# Mutating a minibinder against plasmid maintenance system killer

The starting design is a 65-residue minibinder that lays its first helix across a largely helical, arginine-rich face of its target, the plasmid maintenance system killer protein.

Target sequence: MIRSFADTETERIWNRDRSRKLPPDIQRPALRKLRQLNRIVSPHDLLIPPGNRFEELKGARKGTYSIRINAQWRITFRWEDGSAIDVRIEDYHR

Starting design: ELFRMEARMEVSQLREKLNFLIGTFLDEVEEYKEENGMEKKKLRMRVTAKREGDIITITFRLEEA

Here is the predicted structure of the unmutated complex.
Amino acid sequence: MIRSFADTETERIWNRDRSRKLPPDIQRPALRKLRQLNRIVSPHDLLIPPGNRFEELKGARKGTYSIRINAQWRITFRWEDGSAIDVRIEDYHR
Amino acid sequence: ELFRMEARMEVSQLREKLNFLIGTFLDEVEEYKEENGMEKKKLRMRVTAKREGDIITITFRLEEA
């Protein structure tokens, strides 16, 4: 389950509020992915469906996991004590 | 069939993963209907399971009614 968010806009989406900072067309898809994240037993559950493009990030972000929202946006999180922490909707390119 | 989602796991893991699998399939159905303009269409959801020893394969399908 999700235990914490890394930013206010991600938490806003989780609470089903609209964000003025995130593109309107990703907000429902992002909420669906957050719901999937909240239901996992372990990070590797997110290999299903394959469209998540589940991966662990490299280098300075080692220990951070990622699932895809679309070509520009992803959700990142860390895994601690059976929970997702520091959950964030972020741009792949910044 | 319109699309399918399939998962293969040890039978012992089924109870703990089933909530994730069902929730994920329902979310994928919602997205598919939105992307394809099918919100008003009558559709069928079908789930089948095949067990081979300690391994179970569960297949979720969305079909036209």

The binder's Phe20 nestles among target Gln36, Arg39, Ile40, Asp45, Leu46 and Ile48. Farther along the binder helix, Asp27, Glu30 and Glu34 form salt bridges with target arginines. All structures and binding effects here are computed, not measured in a laboratory.

## Glutamate 16 to lysine, glutamate 31 to glutamine

Problem: What happens when the binder helix gives up two acids?

Solution: Predicted affinity rises, and this mutant becomes the running best. Like the glutamates before them, Lys16 rests against target Val41 and Gln31 against target Arg32. These contacts neither explain the gain nor single out either mutation.

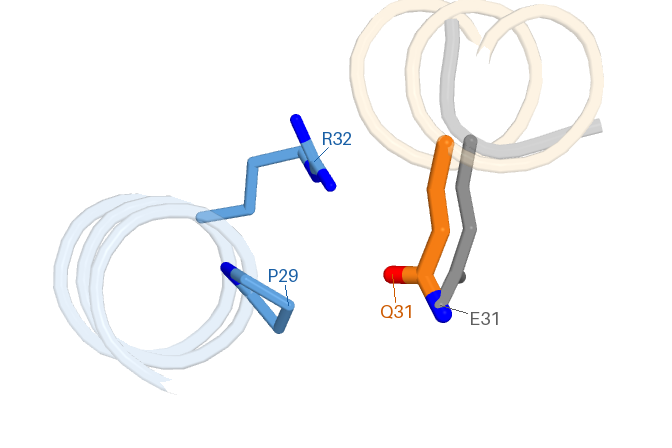
Glutamate 31 to glutamine beside Pro29 and Arg32, with the old side chain gray, the new one orange and target residues blue. Throughout, dashed lines are the polar contacts of just the one model drawn; the text counts only contacts that most of the models share.

## Aspartate 27 to phenylalanine, glutamate 34 to aspartate

Problem: How do a ring and a shorter acid fare opposite the target's arginines?

Solution: The mutant scores far below the running best. Asp27 had paired with target Arg35 and Arg39, and Glu34 with target Arg28 and Arg32. The mutant cannot be placed reliably, so disrupted charge pairing is only a plausible cause.

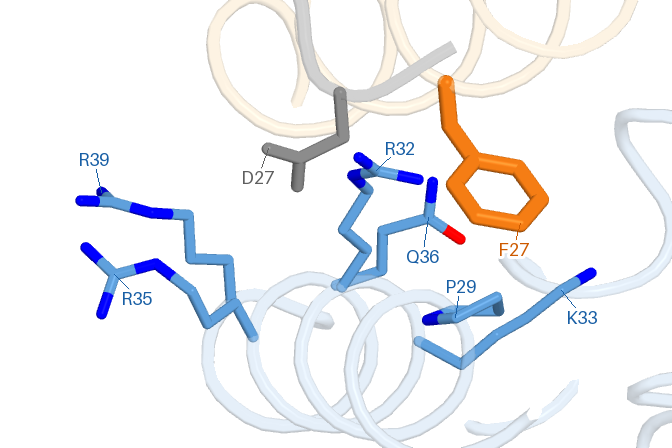
Aspartate 27 to phenylalanine, with target Arg32, Arg35 and Arg39.

## Phenylalanine 3 to tyrosine

Problem: Does a hydroxyl on the binder's first strand matter?

Solution: It is predicted to boost binding, and is carried forward. Phe3 had no consistent partner, whereas Tyr3 grazes target Pro49. That touch may help, though it is a thin explanation.

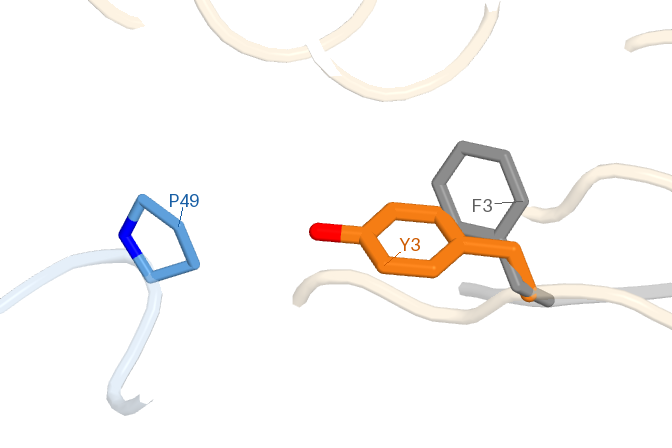
Phenylalanine 3 to tyrosine, with target Pro49.

## Glutamine 31 to tyrosine

Problem: What does an aromatic side chain do here?

Solution: Predicted affinity falls sharply. Tyr31 keeps glutamine's contact with target Arg32 and adds target Pro29, while binder Phe20 gains target Ile48. However, binder Glu28 loses its salt bridge to target Lys33, suggesting that accommodating the ring costs more than it returns.

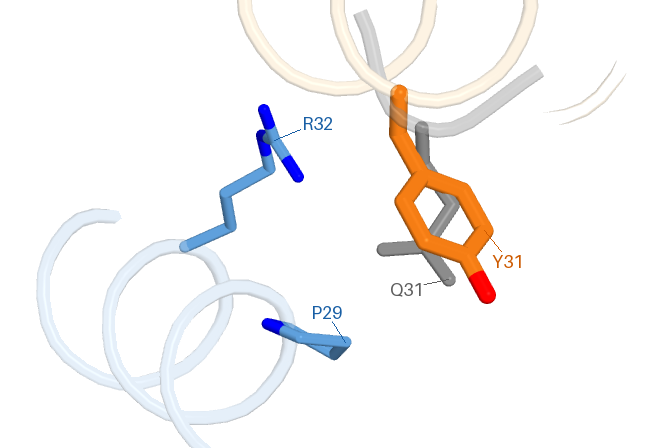
Glutamine 31 to tyrosine, with target Pro29 and Arg32.

## Methionine 5 to valine, leucine 21 to valine

Problem: What follows from shrinking two hydrophobic side chains?

Solution: The mutant is predicted to bind more weakly. Both original residues lean on target Ile48, but Val5 meets target Pro49 instead, and Val21 has no lasting contact. Valine probably lacks the reach to cover the isoleucine.

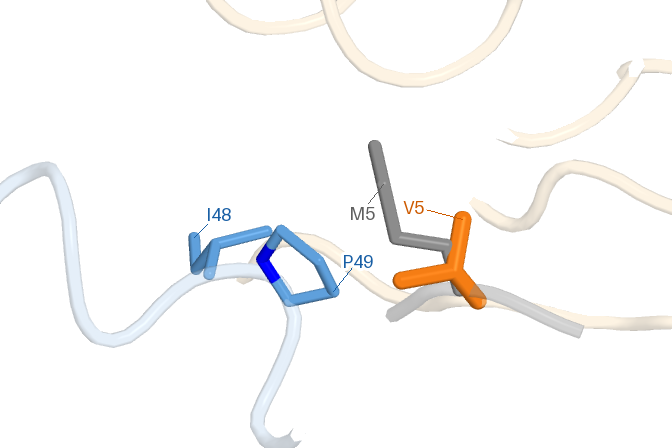
Methionine 5 to valine, with target Ile48 and Pro49.

## Aspartate 27 to leucine

Problem: How does a similarly shaped, nonpolar residue compare?

Solution: Leucine is predicted to diminish binding greatly. It lies against target Arg32, Arg35 and Gln36 but cannot replace aspartate's salt bridge to target Arg39. That arginine also loses its hydrogen bond to the backbone of binder Gly23, so Asp27 may help hold it in position.

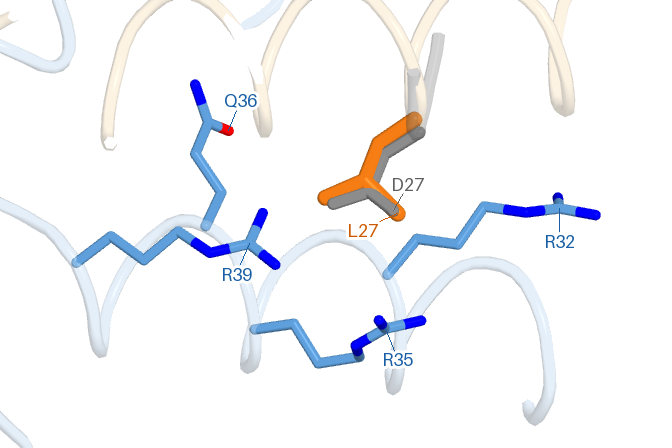
Aspartate 27 to leucine, with target Arg32, Arg35, Gln36 and Arg39.

## Tyrosine 3 to phenylalanine, asparagine 19 to aspartate

Problem: What if the strand drops its hydroxyl while the helix adds an acid?

Solution: This pair scores below the running best. Position 3 loses its light touch on target Pro49, and Asp19, like asparagine, only brushes target Arg39. Undoing the earlier tyrosine gain could account for the drop, but Asp19's share is unknown.

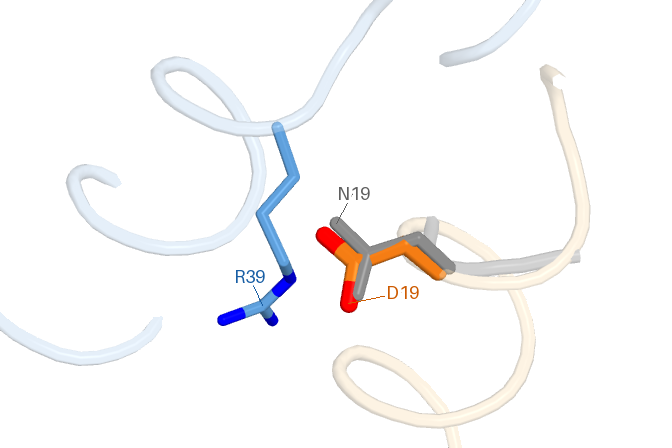
Asparagine 19 to aspartate, with target Arg39.

## Glutamate 30 to aspartate

Problem: Does this acid's length matter?

Solution: Predicted affinity is about the same, and Glu30 stays. Its packing and salt bridge with target Arg32 dwindle to a glancing contact with aspartate. Perhaps that bridge is dispensable because other binder residues also engage the arginine.

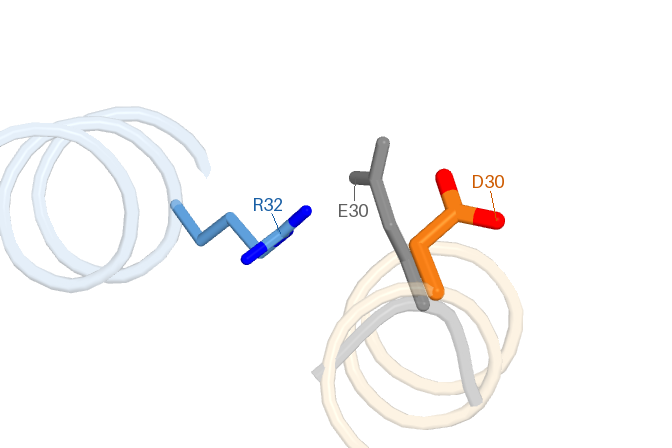
Glutamate 30 to aspartate, with target Arg32.

## Threonine 24 to isoleucine

Problem: How does the middle of the interface respond to a larger, greasier residue?

Solution: The mutant scores far below the running best and yields no trustworthy docked arrangement. Thr24 had sat against target Gln36, where its small size or its hydroxyl may be needed.

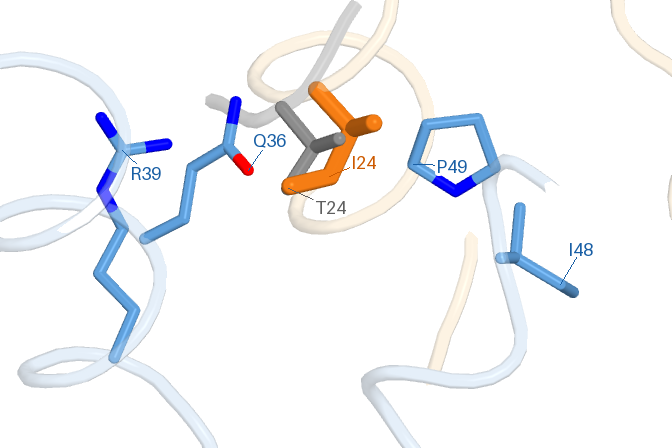
Threonine 24 to isoleucine, with target Gln36, Arg39, Ile48 and Pro49.

## Glutamate 6 to aspartate, glutamine 31 to arginine

Problem: What comes of shortening a strand acid and adding a positive charge?

Solution: Predicted affinity falls steeply, leaving the binder's placement uncertain. Previously, Glu6 skimmed target Ile48 and Gln31 met target Arg32. Repulsion between that arginine and the new one is plausible, although neither mutation is tested alone.

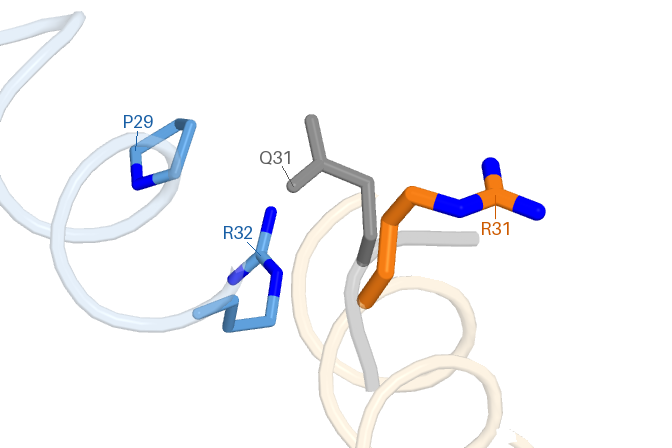
Glutamine 31 to arginine, with target Pro29 and Arg32.

## Phenylalanine 20 to aspartate, glutamine 31 to tryptophan

Problem: What if one helix position turns acidic and another aromatic?

Solution: The mutant is predicted to bind far more weakly, and it docks differently. Asp20 leaves phenylalanine's site for target Arg32 and a salt bridge with target Arg35. Position 31 moves from target Arg32 to target Pro50, Gly51, Arg53 and Arg68. Losing the Phe20 anchor may permit this shift, though tryptophan could contribute.

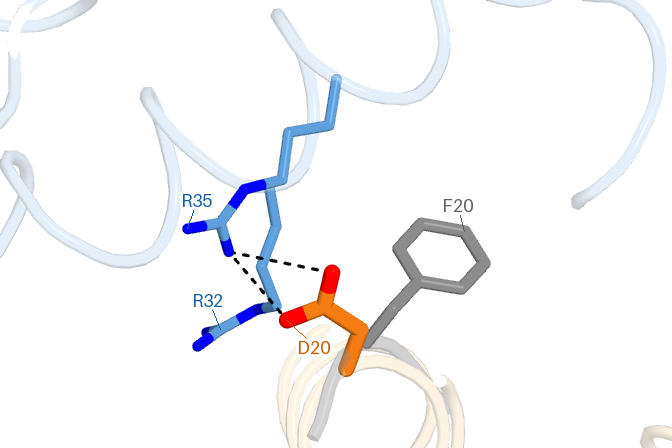
Phenylalanine 20 to aspartate, with target Arg32 and Arg35 and the old binder laid onto the new pose.

## Aspartate 27 to glutamate, glutamine 31 to tryptophan

Problem: How do a longer acid and a large ring work together?

Solution: They are predicted to diminish binding severely. Glu27 retains the bridge to target Arg39 but shifts its packing from target Arg32 to Arg35, while Trp31 stays on target Arg32. Binder Phe20 loses target Leu46, and binder Glu28 loses target Lys33 and Gln36. The added bulk may unsettle the helix.

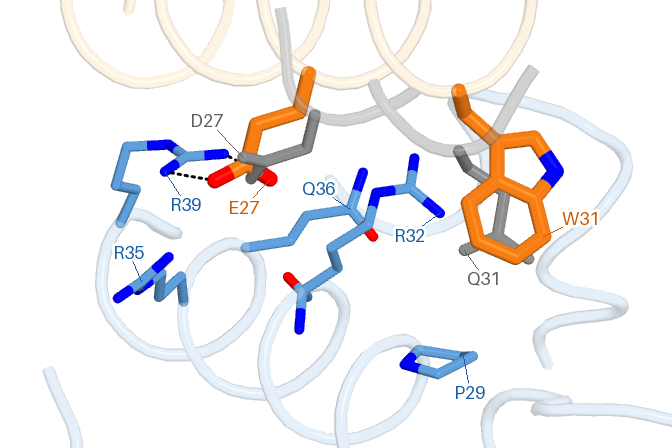
Aspartate 27 to glutamate and glutamine 31 to tryptophan, with target Pro29, Arg32, Arg35 and Arg39.

## Methionine 5 to tyrosine, aspartate 27 to asparagine

Problem: What do a strand aromatic and a neutral amide bring?

Solution: Predicted affinity falls a long way, and no dependable pose emerges. Met5 had covered target Ile48, and Asp27 had bridged to target Arg39. The missing charge is a reasonable suspect, as with leucine, but tyrosine may also interfere.

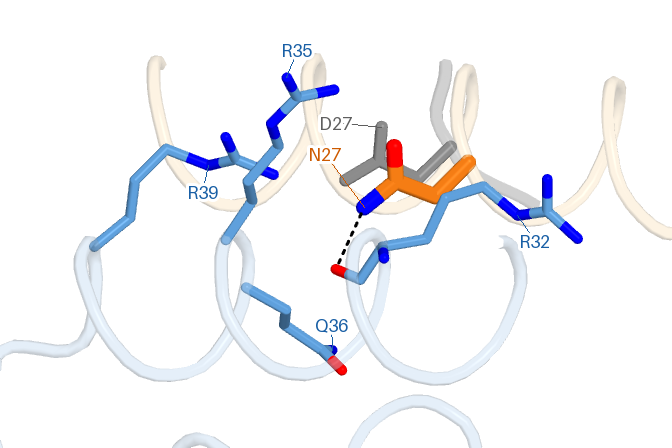
Aspartate 27 to asparagine, with target Arg32, Arg35, Gln36 and Arg39.

## Phenylalanine 20 to aspartate, glutamine 31 to asparagine

Problem: How does Asp20 behave alongside a shorter amide?

Solution: This mutant scores far below the running best. Asp20 trades the ring's broad packing for a salt bridge with target Arg39, close to the like charge of target Asp45. Asn31 hydrogen-bonds to target Arg32, and binder Thr24 gains hydrogen bonds too, but binder Glu28 and Glu30 lose their salt bridges. The new polar contacts apparently cannot repay the losses.

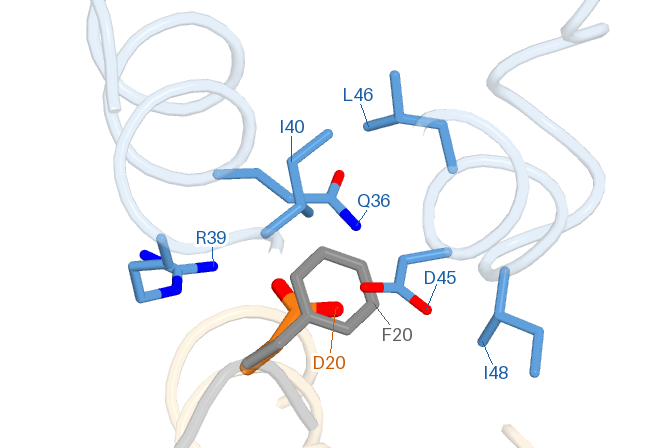
Phenylalanine 20 to aspartate, with target Arg39, Ile40, Asp45 and Leu46.

## Arginine 15 to proline, glutamate 64 to asparagine

Problem: Do a helix position and a loop position outside the interface matter?

Solution: The mutant is predicted to bind more tightly and becomes the running best. Neither position holds a steady contact with the target before or after, so the contacts leave this gain unexplained.

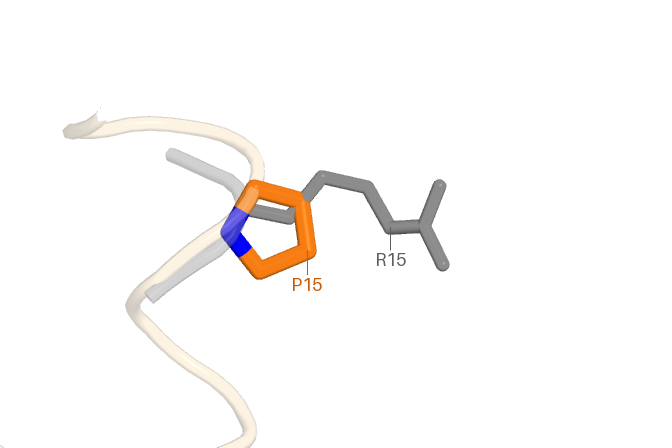
Arginine 15 to proline, with no target residue close enough to draw.

## Phenylalanine 20 to leucine

Problem: How does a smaller hydrophobic residue compare with the ring?

Solution: Predicted affinity falls. Leu20 keeps target Arg39, Ile40 and Asp45 but no longer reaches target Gln36, Leu46 or Ile48. Binder Lys17 and Glu28 lose contacts as well. Leucine probably suits the site chemically but underfills it.

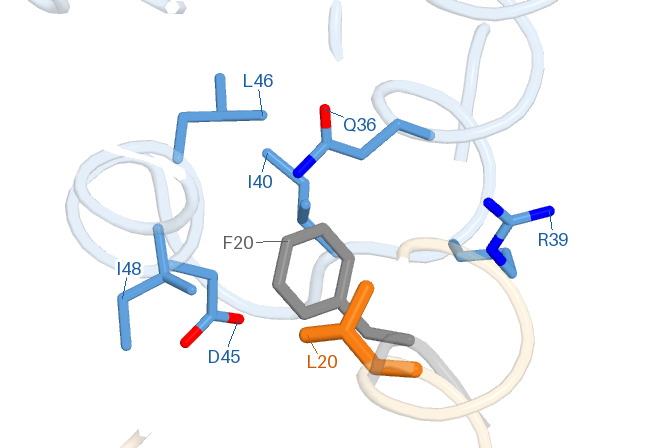
Phenylalanine 20 to leucine, with target Gln36, Arg39, Ile40, Asp45, Leu46 and Ile48.

## Glutamate 10 to proline

Problem: What does proline do in the binder's first strand?

Solution: The mutant scores about level with the running best, so Glu10 stays. Neither residue engages the target consistently, which fits the neutral result.

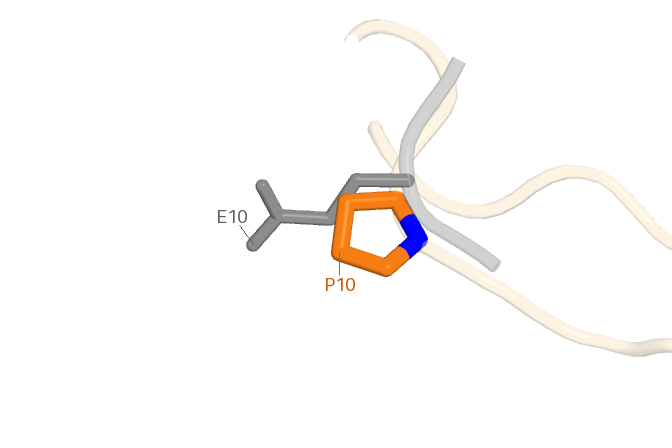
Glutamate 10 to proline, with no target residue near enough to show.

## The final design and what this target wants

The overall best carries phenylalanine 3 to tyrosine, arginine 15 to proline, glutamate 16 to lysine, glutamate 31 to glutamine and glutamate 64 to asparagine. It is predicted to bind far more tightly than the starting design, with a confidently modelled interface.

Final design: ELYRMEARMEVSQLPKKLNFLIGTFLDEVEQYKEENGMEKKKLRMRVTAKREGDIITITFRLENA

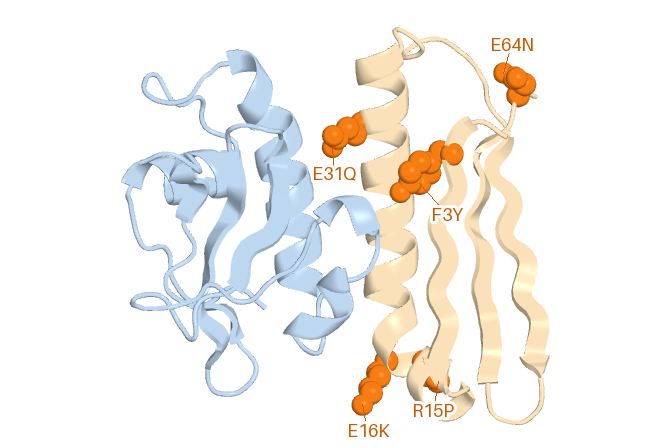
The final complex, with the target pale blue, the binder pale orange and side chains that differ from the start as orange spheres.

The predictions favor preserving the core of the binder helix: a broad hydrophobic ring at Phe20, a small polar residue at Thr24, and a short acid at Asp27 facing target Arg39. Around that core, the favored design pairs binder Lys17 with target Asp45, binder Glu28 with target Lys33, and binder Glu34 with target Arg28 and Arg32. Longer hydrophobic side chains appear preferable at binder positions 5 and 21, tested only together, while position 30 tolerates a shorter acid.

The predicted gains come from the binder's edges, including Tyr3, and from outside the interface. The predictions argue against shrinking or charging Phe20, making Thr24 bulkier and nonpolar, or removing Asp27's charge. At binder position 31 they favor glutamine over tyrosine, and possibly over tryptophan and arginine, which appear only in paired mutations.